# Side-chain changes in a minibinder against an ImmA/IrrE family metallo-endopeptidase

The target is an ImmA/IrrE family metallo-endopeptidase, or possibly one domain of it.

Target sequence: MNVKTLVETYKTANPFTLADNLGIEYHYVDFPDKLKGRIVVDDEEPIILLNESIKETPMKYFVMGHELKHALDHSDLLGYYSLCYGGKGKLEREANDFAEELMYYFQKEIA

Starting binder sequence: RRRSREFLSTGQFLRIFESMVREARAVPPEGRDDKIEIIQSLIHFAFHFLRERPDDGSRRLVSEMIRRALDLLSQ

All structures and binding changes described here come from computational prediction, and none is measured.

1. As long as E23Y+E37M is included, the binder is predicted to fall far short of the current lead, which at this point is the starting design. Glu23, in the binder's first helix, forms a salt bridge with target Arg38, whereas the uncharged tyrosine rests against target Ser82. In the second helix, Met37 gains contact with target Pro32 and Lys34, where Glu37 has no stable partner. The added packing may be poor compensation for the lost charge pair.

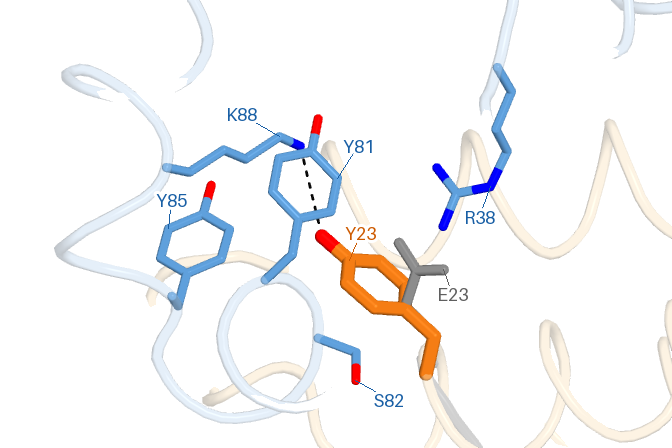
E23Y near target Arg38, Ser82 and Tyr85, with the old side chain gray, the new one orange and target residues blue. The close-ups each come from a single predicted structure, whose polar contacts are dashed; the text follows the consensus of the predictions, so the two can differ.

2. What E37K+R51Q does is sharply reduce predicted binding. Arg51, in the binder's second helix, pairs with target Glu52, and glutamine lacks the charge to do so. The other swap puts a positive charge near target Lys34, where repulsion is plausible. The variant cannot be placed reliably on the target, so both explanations are inferences from the lead's structure.

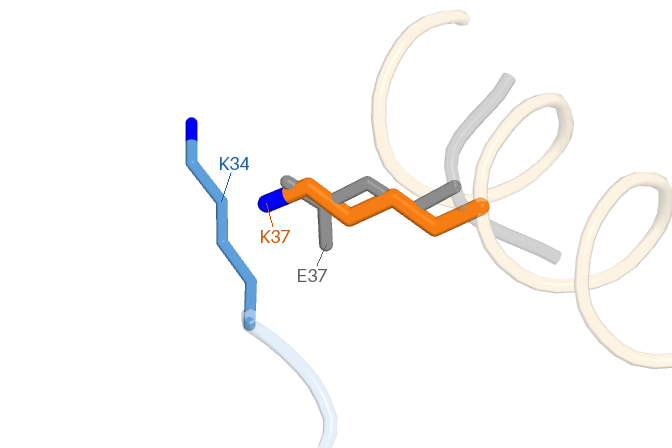
E37K beside target Lys34.

3. E23I+D34L pushes predicted binding steeply downward. Isoleucine cannot reproduce the salt bridge from binder Glu23 to target Arg38, while binder Asp34, in the second helix, has no lasting target contact to lose. With no dependable model of the complex, the missing bridge is the more obvious suspect, although the leucine may contribute.

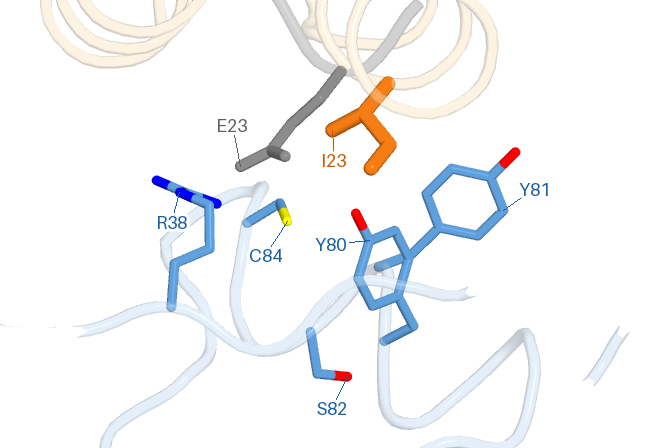
E23I with target Arg38, Tyr80, Tyr81, Ser82 and Cys84.

4. With R15E+H44V included, the binder is expected to underperform the current lead by a wide margin. In the first helix, Arg15 lies against target Asp42 and forms a salt bridge with it, so glutamate would turn attraction into repulsion. In the second, His44 hydrogen-bonds to target Asp30 and packs against Asp30, Phe31 and Pro32. Valine is smaller, and its side chain cannot hydrogen-bond. The variant's position is uncertain, and either loss could be responsible.

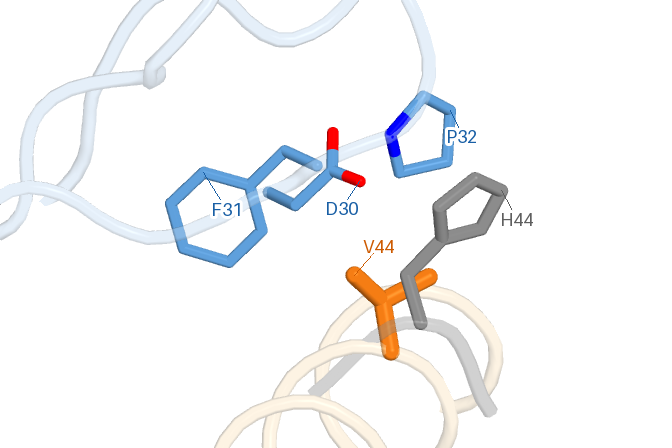
H44V beside target Asp30, Phe31 and Pro32.

5. The effect of F7K+I16H is a large reduction in predicted binding. Phe7, in the binder's N-terminal loop, only grazes target His27, while Ile16 in the first helix sits against Val40 on a target strand. Both swaps replace hydrophobic side chains with more polar ones, and histidine probably suits a valine surface poorly. No reliable arrangement emerges in which to check this.

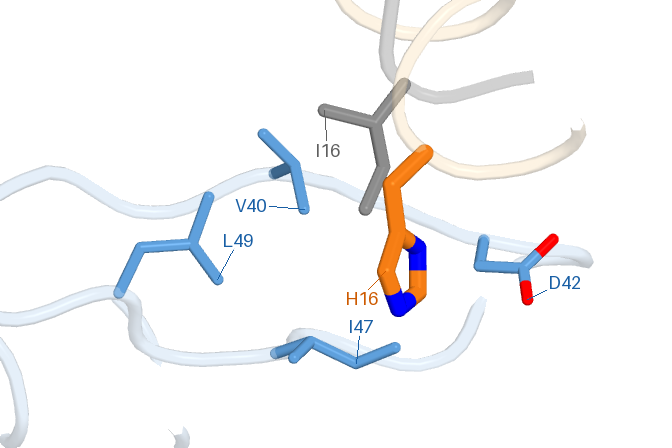
I16H among target Val40, Asp42, Ile47 and Leu49.

6. Q12V+R15N drives predicted binding far down. The swaps affect neighbouring turns of the binder's first helix, where Gln12 hydrogen-bonds to target Glu25 and Arg15 pairs with target Asp42. Valine has no polar group, and asparagine is short and neutral. The model finds no convincing placement, perhaps because this end of the helix loses its hold on the target's acidic residues.

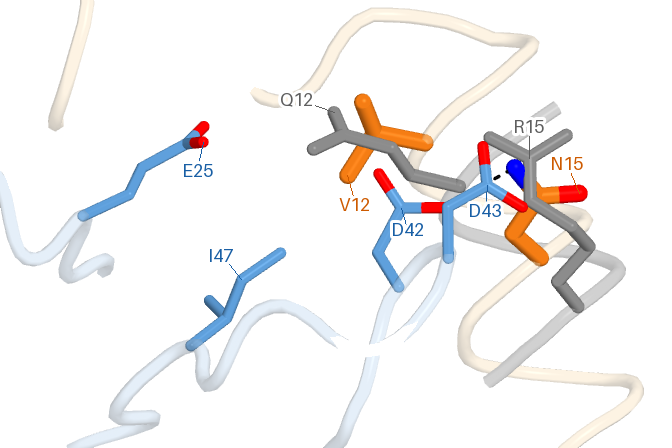
Q12V and R15N with target Glu25, Asp42, Asp43 and Ile47.

7. As long as it carries R2G+E37N, the binder is predicted to underperform the current lead. Arg2, near the binder's N-terminus, brushes target Glu25, and glycine keeps no stable contact. Asn37 gains a hydrogen bond to target Lys34. These contacts do not readily explain the decline, though each swap removes a charge that complements a nearby target residue.

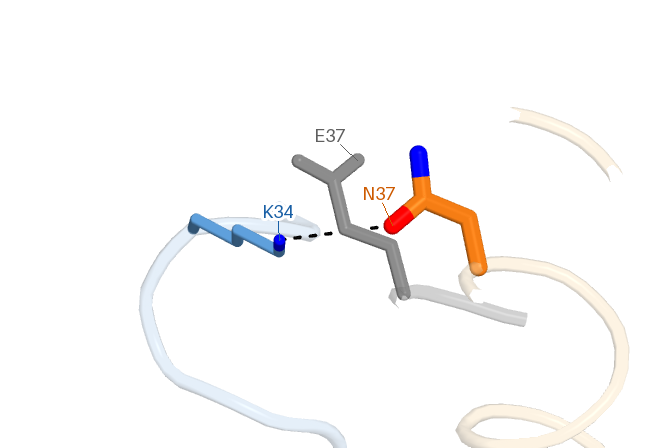
E37N next to target Lys34.

8. What P28S+R51S does is greatly weaken predicted binding. Pro28, in the loop after the binder's first helix, has no consistent target contact, but its rigid ring may help shape the loop. Serine at position 51 is too short, and lacks the charge, to replace the salt bridge with target Glu52. As in round 2, a variant without Arg51 has no trustworthy bound structure.

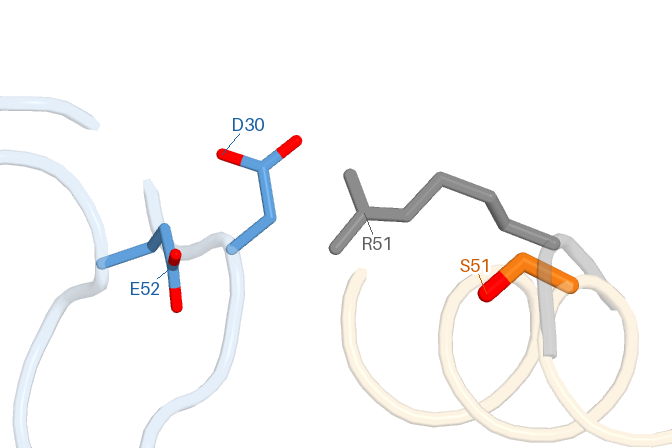
R51S with target Asp30 and Glu52.

9. R5K+R15L sends predicted binding sharply downward. In the binder's N-terminal loop, Arg5 lightly touches target Tyr26 and His27, and lysine keeps the touch on His27. Leu15 still packs against target Asp42 but cannot form a salt bridge. Although binder Ile16 gains contact with target Leu49, and binder Met20 with target Phe31, the result suggests that hydrophobic packing is no substitute for the arginine's pairing.

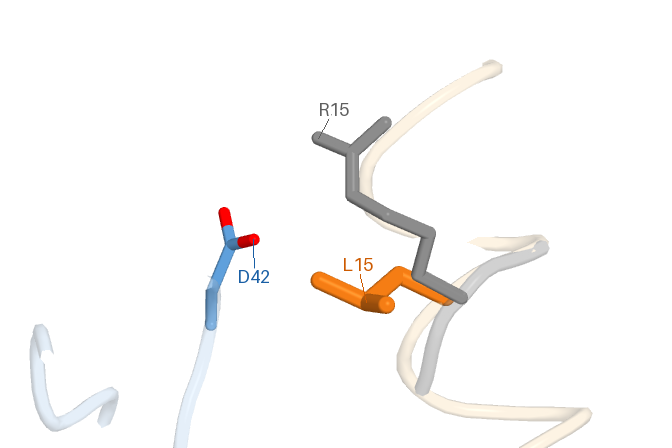
R15L against target Asp42.

10. With F7L+Q12D in place, the binder is expected to trail the current lead badly. Leu7 loses the light contact with target His27, and Asp12 loses the hydrogen bond to target Glu25, which it may repel. The binder shifts, bringing its Arg15 to target Glu25, Ile16 to target Ile47 and Ser19 to target Asp42. Meanwhile, binder Ser41 and His44 leave target Phe31, and the bridge from Arg51 to target Glu52 breaks. New contacts on one helix appear to come at the other's expense.

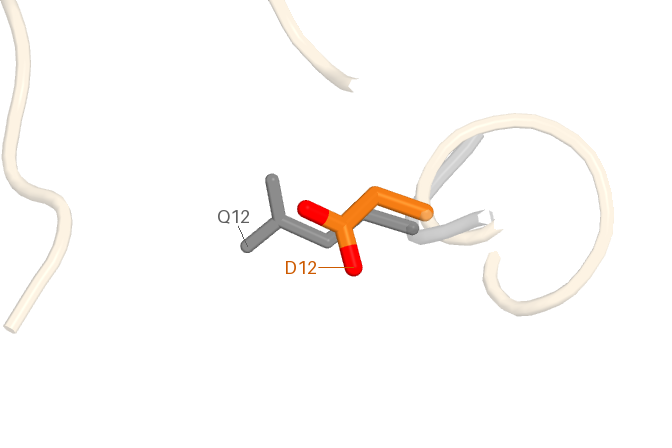
Q12D, with the old binder laid onto the new pose and no target residue close enough to be drawn.

11. What E6H+E23S does is reduce predicted binding. Like Glu6 before it, His6 in the binder's N-terminal loop only skims target His27, and it also brushes target Lys55. Ser23 makes glancing contact with target Arg38 and Ser82 in place of a salt bridge. The pairing of binder Arg51 with target Glu52 also disappears, so the decline may reflect lost electrostatic support on both helices.

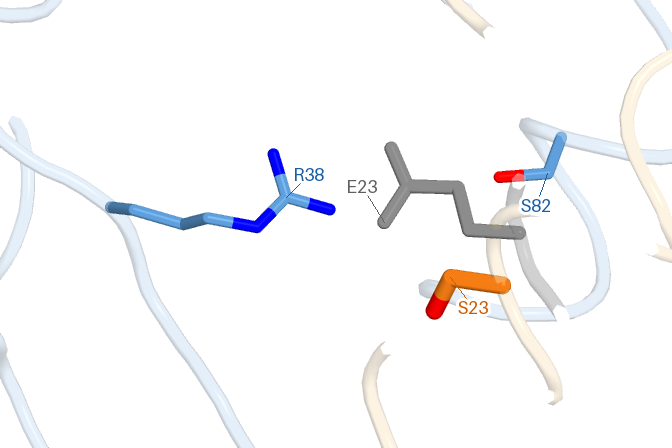
E23S near target Arg38 and Ser82.

12. E23N+R51W pushes predicted binding a long way down. Asparagine removes the charge facing target Arg38, and tryptophan puts a bulky neutral ring where arginine meets target Glu52. The resulting complex is too uncertain to describe. Every replacement so far at either binder position has accompanied a decline, which argues for both salt bridges, although none has been tried alone.

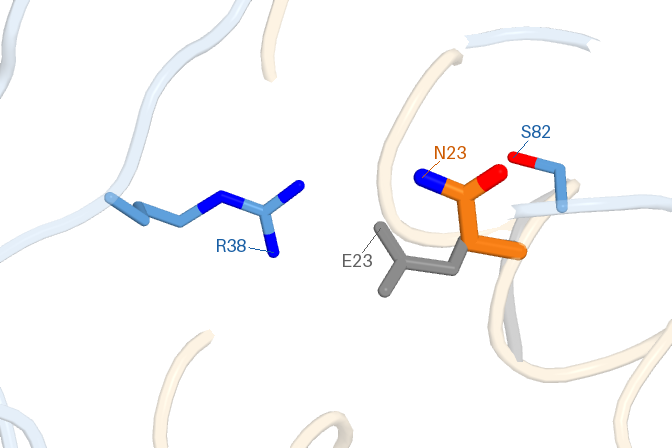
E23N near target Arg38 and Ser82, with the variant laid onto the earlier design's pose.

13. As long as Q12E+Q40E is included, the binder is predicted to lag far behind the current lead. Glutamate resembles glutamine in shape but lacks the amide that can donate a hydrogen bond from binder position 12 to target Glu25, and the like charges may repel. Gln40, in the binder's second helix, has only marginal contact with target Pro32. Position 12 thus seems the likelier cause, though no secure placement is available to support this.

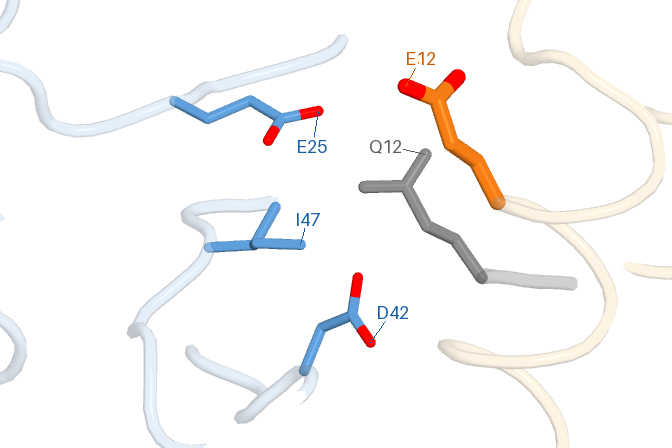
Q12E with target Glu25, Asp42 and Ile47.

14. The effect of R5S+D34A is to lower predicted binding. Binder Ser5 makes a backbone hydrogen bond with target His27, replacing the arginine's light contacts with Tyr26 and His27. Binder Ala34 packs against target Tyr85, where aspartate has no regular partner. Both look like gains, so the contacts leave the outcome unexplained.

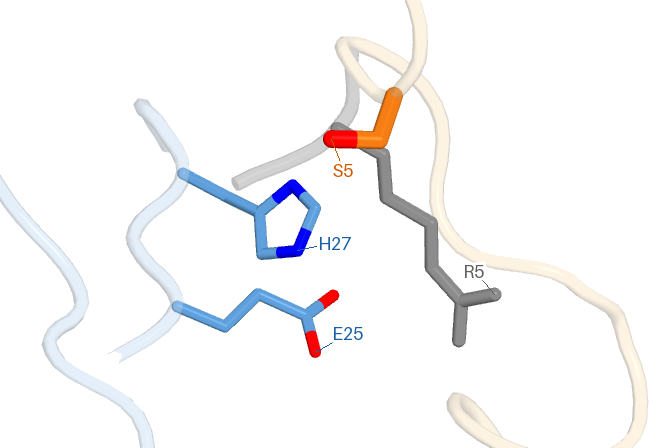
R5S near target Glu25 and His27.

15. G31R+Q40E pushes predicted binding upward, and the variant becomes the current lead. Gly31, in the loop between the binder's first two helices, has no stable target contact, whereas the long arginine just reaches target Cys84 and Tyr85. Glu40 grazes target Pro32 much as glutamine does. The added reach may help, but the contacts are too light to assign credit. That Q40E is tolerated here strengthens the case against Q12E in round 13.

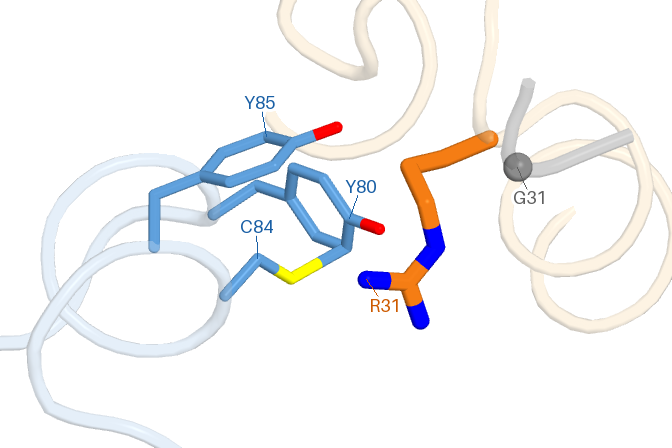
G31R with target Tyr80, Cys84 and Tyr85.

16. With D33A+S41Q included, the binder is expected to outbind the current lead, and both swaps are carried forward. Position 33, early in the second helix, has no settled target contact with either residue. Ser41 packs against target Phe31, and the longer glutamine keeps that contact, reaches target Leu35 and hydrogen-bonds to target Arg38. Binder Met20 gains target Val40, while binder His44 loses a hydrogen bond to target Asp30 and binder Phe45 leaves target Phe31. Glutamine's combination of length and polarity is a plausible source of the gain, though alanine may also stabilize the helix.

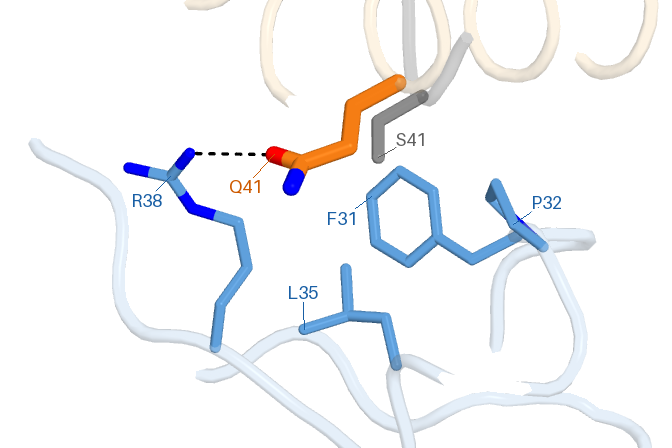
S41Q among target Phe31, Pro32, Leu35 and Arg38.

17. What E37D+F45L does is boost predicted binding, making this variant the current lead. In the preceding lead, binder Glu37 has come to form a salt bridge with target Lys34, and aspartate preserves it with a shorter side chain, unlike the earlier methionine, lysine and asparagine. Leu45 packs against target Val29, as phenylalanine does. Elsewhere, binder Phe7 settles against target His27 and Val29, and binder Ile16 against target Asp42. The smaller residues may allow closer seating, but their contributions cannot be separated.

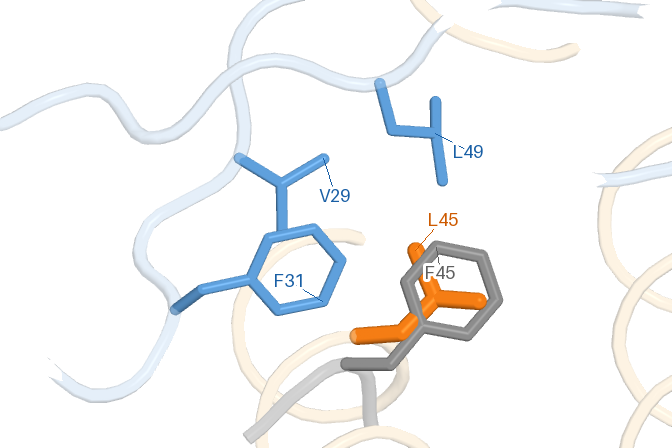
F45L with target Val29, Phe31 and Leu49.

18. R3Y+R15K pushes predicted binding steeply down. Binder position 3, in the N-terminal loop, has no lasting target contact either way. Arg15 now bridges to target Asp42 and Asp43, whereas lysine pairs with target Glu25 and only packs against Asp42 and Ile47. The binder shifts and gains contacts, including a bridge from its Arg22 to target Asp42, but the packing that Phe7 and Ile16 acquired in round 17 is lost. Positive charge alone seems insufficient, perhaps because arginine's broad guanidinium group better spans the adjacent aspartates.

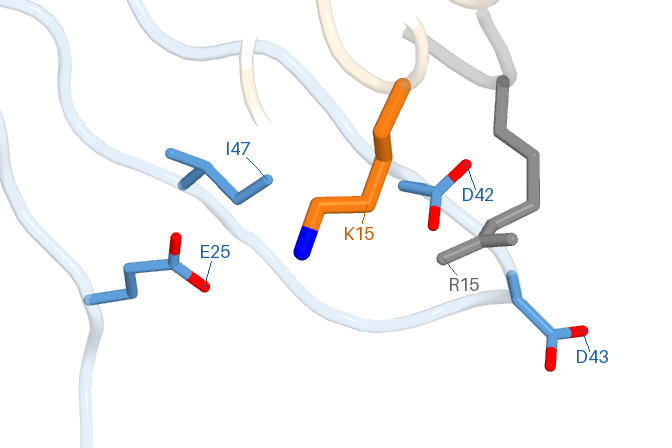
R15K with target Glu25, Asp42, Asp43 and Ile47.

19. As long as R5Q+A26S is included, the binder is predicted to track the current lead closely, and the lead is retained. Gln5 gives up the salt bridge that binder Arg5 makes with target Asp20 in this lead. At the end of the first helix, Ser26 brushes target Tyr81, whereas alanine brushes Ser82. Binder Arg31 also loses its packing against target Tyr85. These peripheral contacts appear dispensable, unless their loss is offset in some way.

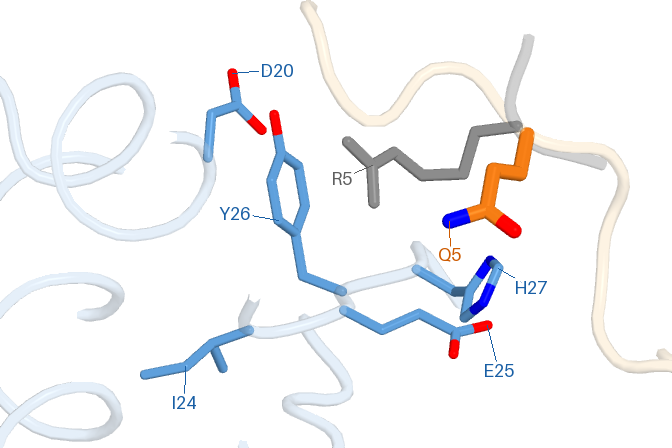
R5Q near target Asp20, Ile24, Glu25, Tyr26 and His27.

The best design overall is the lead from round 17, which carries G31R+D33A+E37D+Q40E+S41Q+F45L. It is predicted to bind far better than the starting design, and its interface is modelled with confidence.

Final binder sequence: RRRSREFLSTGQFLRIFESMVREARAVPPERRADKIDIIEQLIHLAFHFLRERPDDGSRRLVSEMIRRALDLLSQ

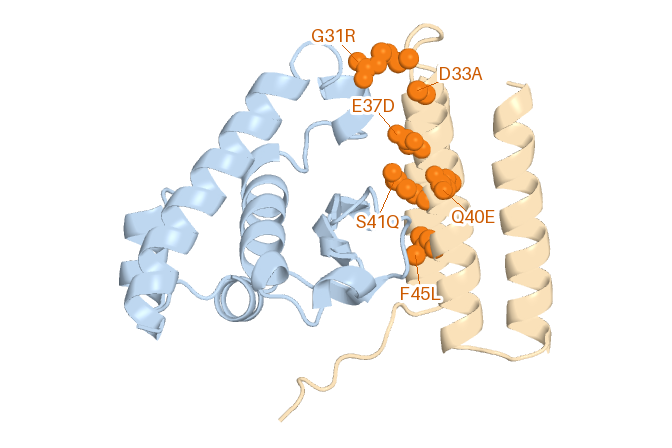
The whole final complex, with the target pale blue, the binder pale orange and the side chains that differ from the start as orange spheres.

The predictions favor a binder that covers the target's hydrophobic strand residues and matches the charges around them. Because swaps come in pairs, the preferences at single positions remain inferences. The most consistent are for arginine at binder position 15, facing target Asp42 and Asp43; a neutral hydrogen-bond donor, glutamine, at 12, facing target Glu25; glutamate at 23, facing target Arg38; and arginine at 51, facing target Glu52. An acidic residue at 37 suits target Lys34.

For packing, the favored design keeps hydrophobic side chains at binder Phe7, Leu8, Ile16, Met20 and Leu45, which together cover target His27, Val29 and Val40. The long, polar Gln41 meets target Phe31, Leu35 and Arg38. Binder His44 and His48 combine packing with hydrogen bonds to the target backbone at Asp30 and, for His48, Tyr28, although neither Leu8, Met20 nor His48 is tested by a swap.

The predictions disfavor neutralizing or reversing the main charge pairs, placing an acid at binder position 12, making position 16 polar, or substituting even lysine at 15. Extra contacts are a poor guide in themselves, since several variants gain them while losing predicted affinity, particularly when the binder shifts and gives up contacts it already has.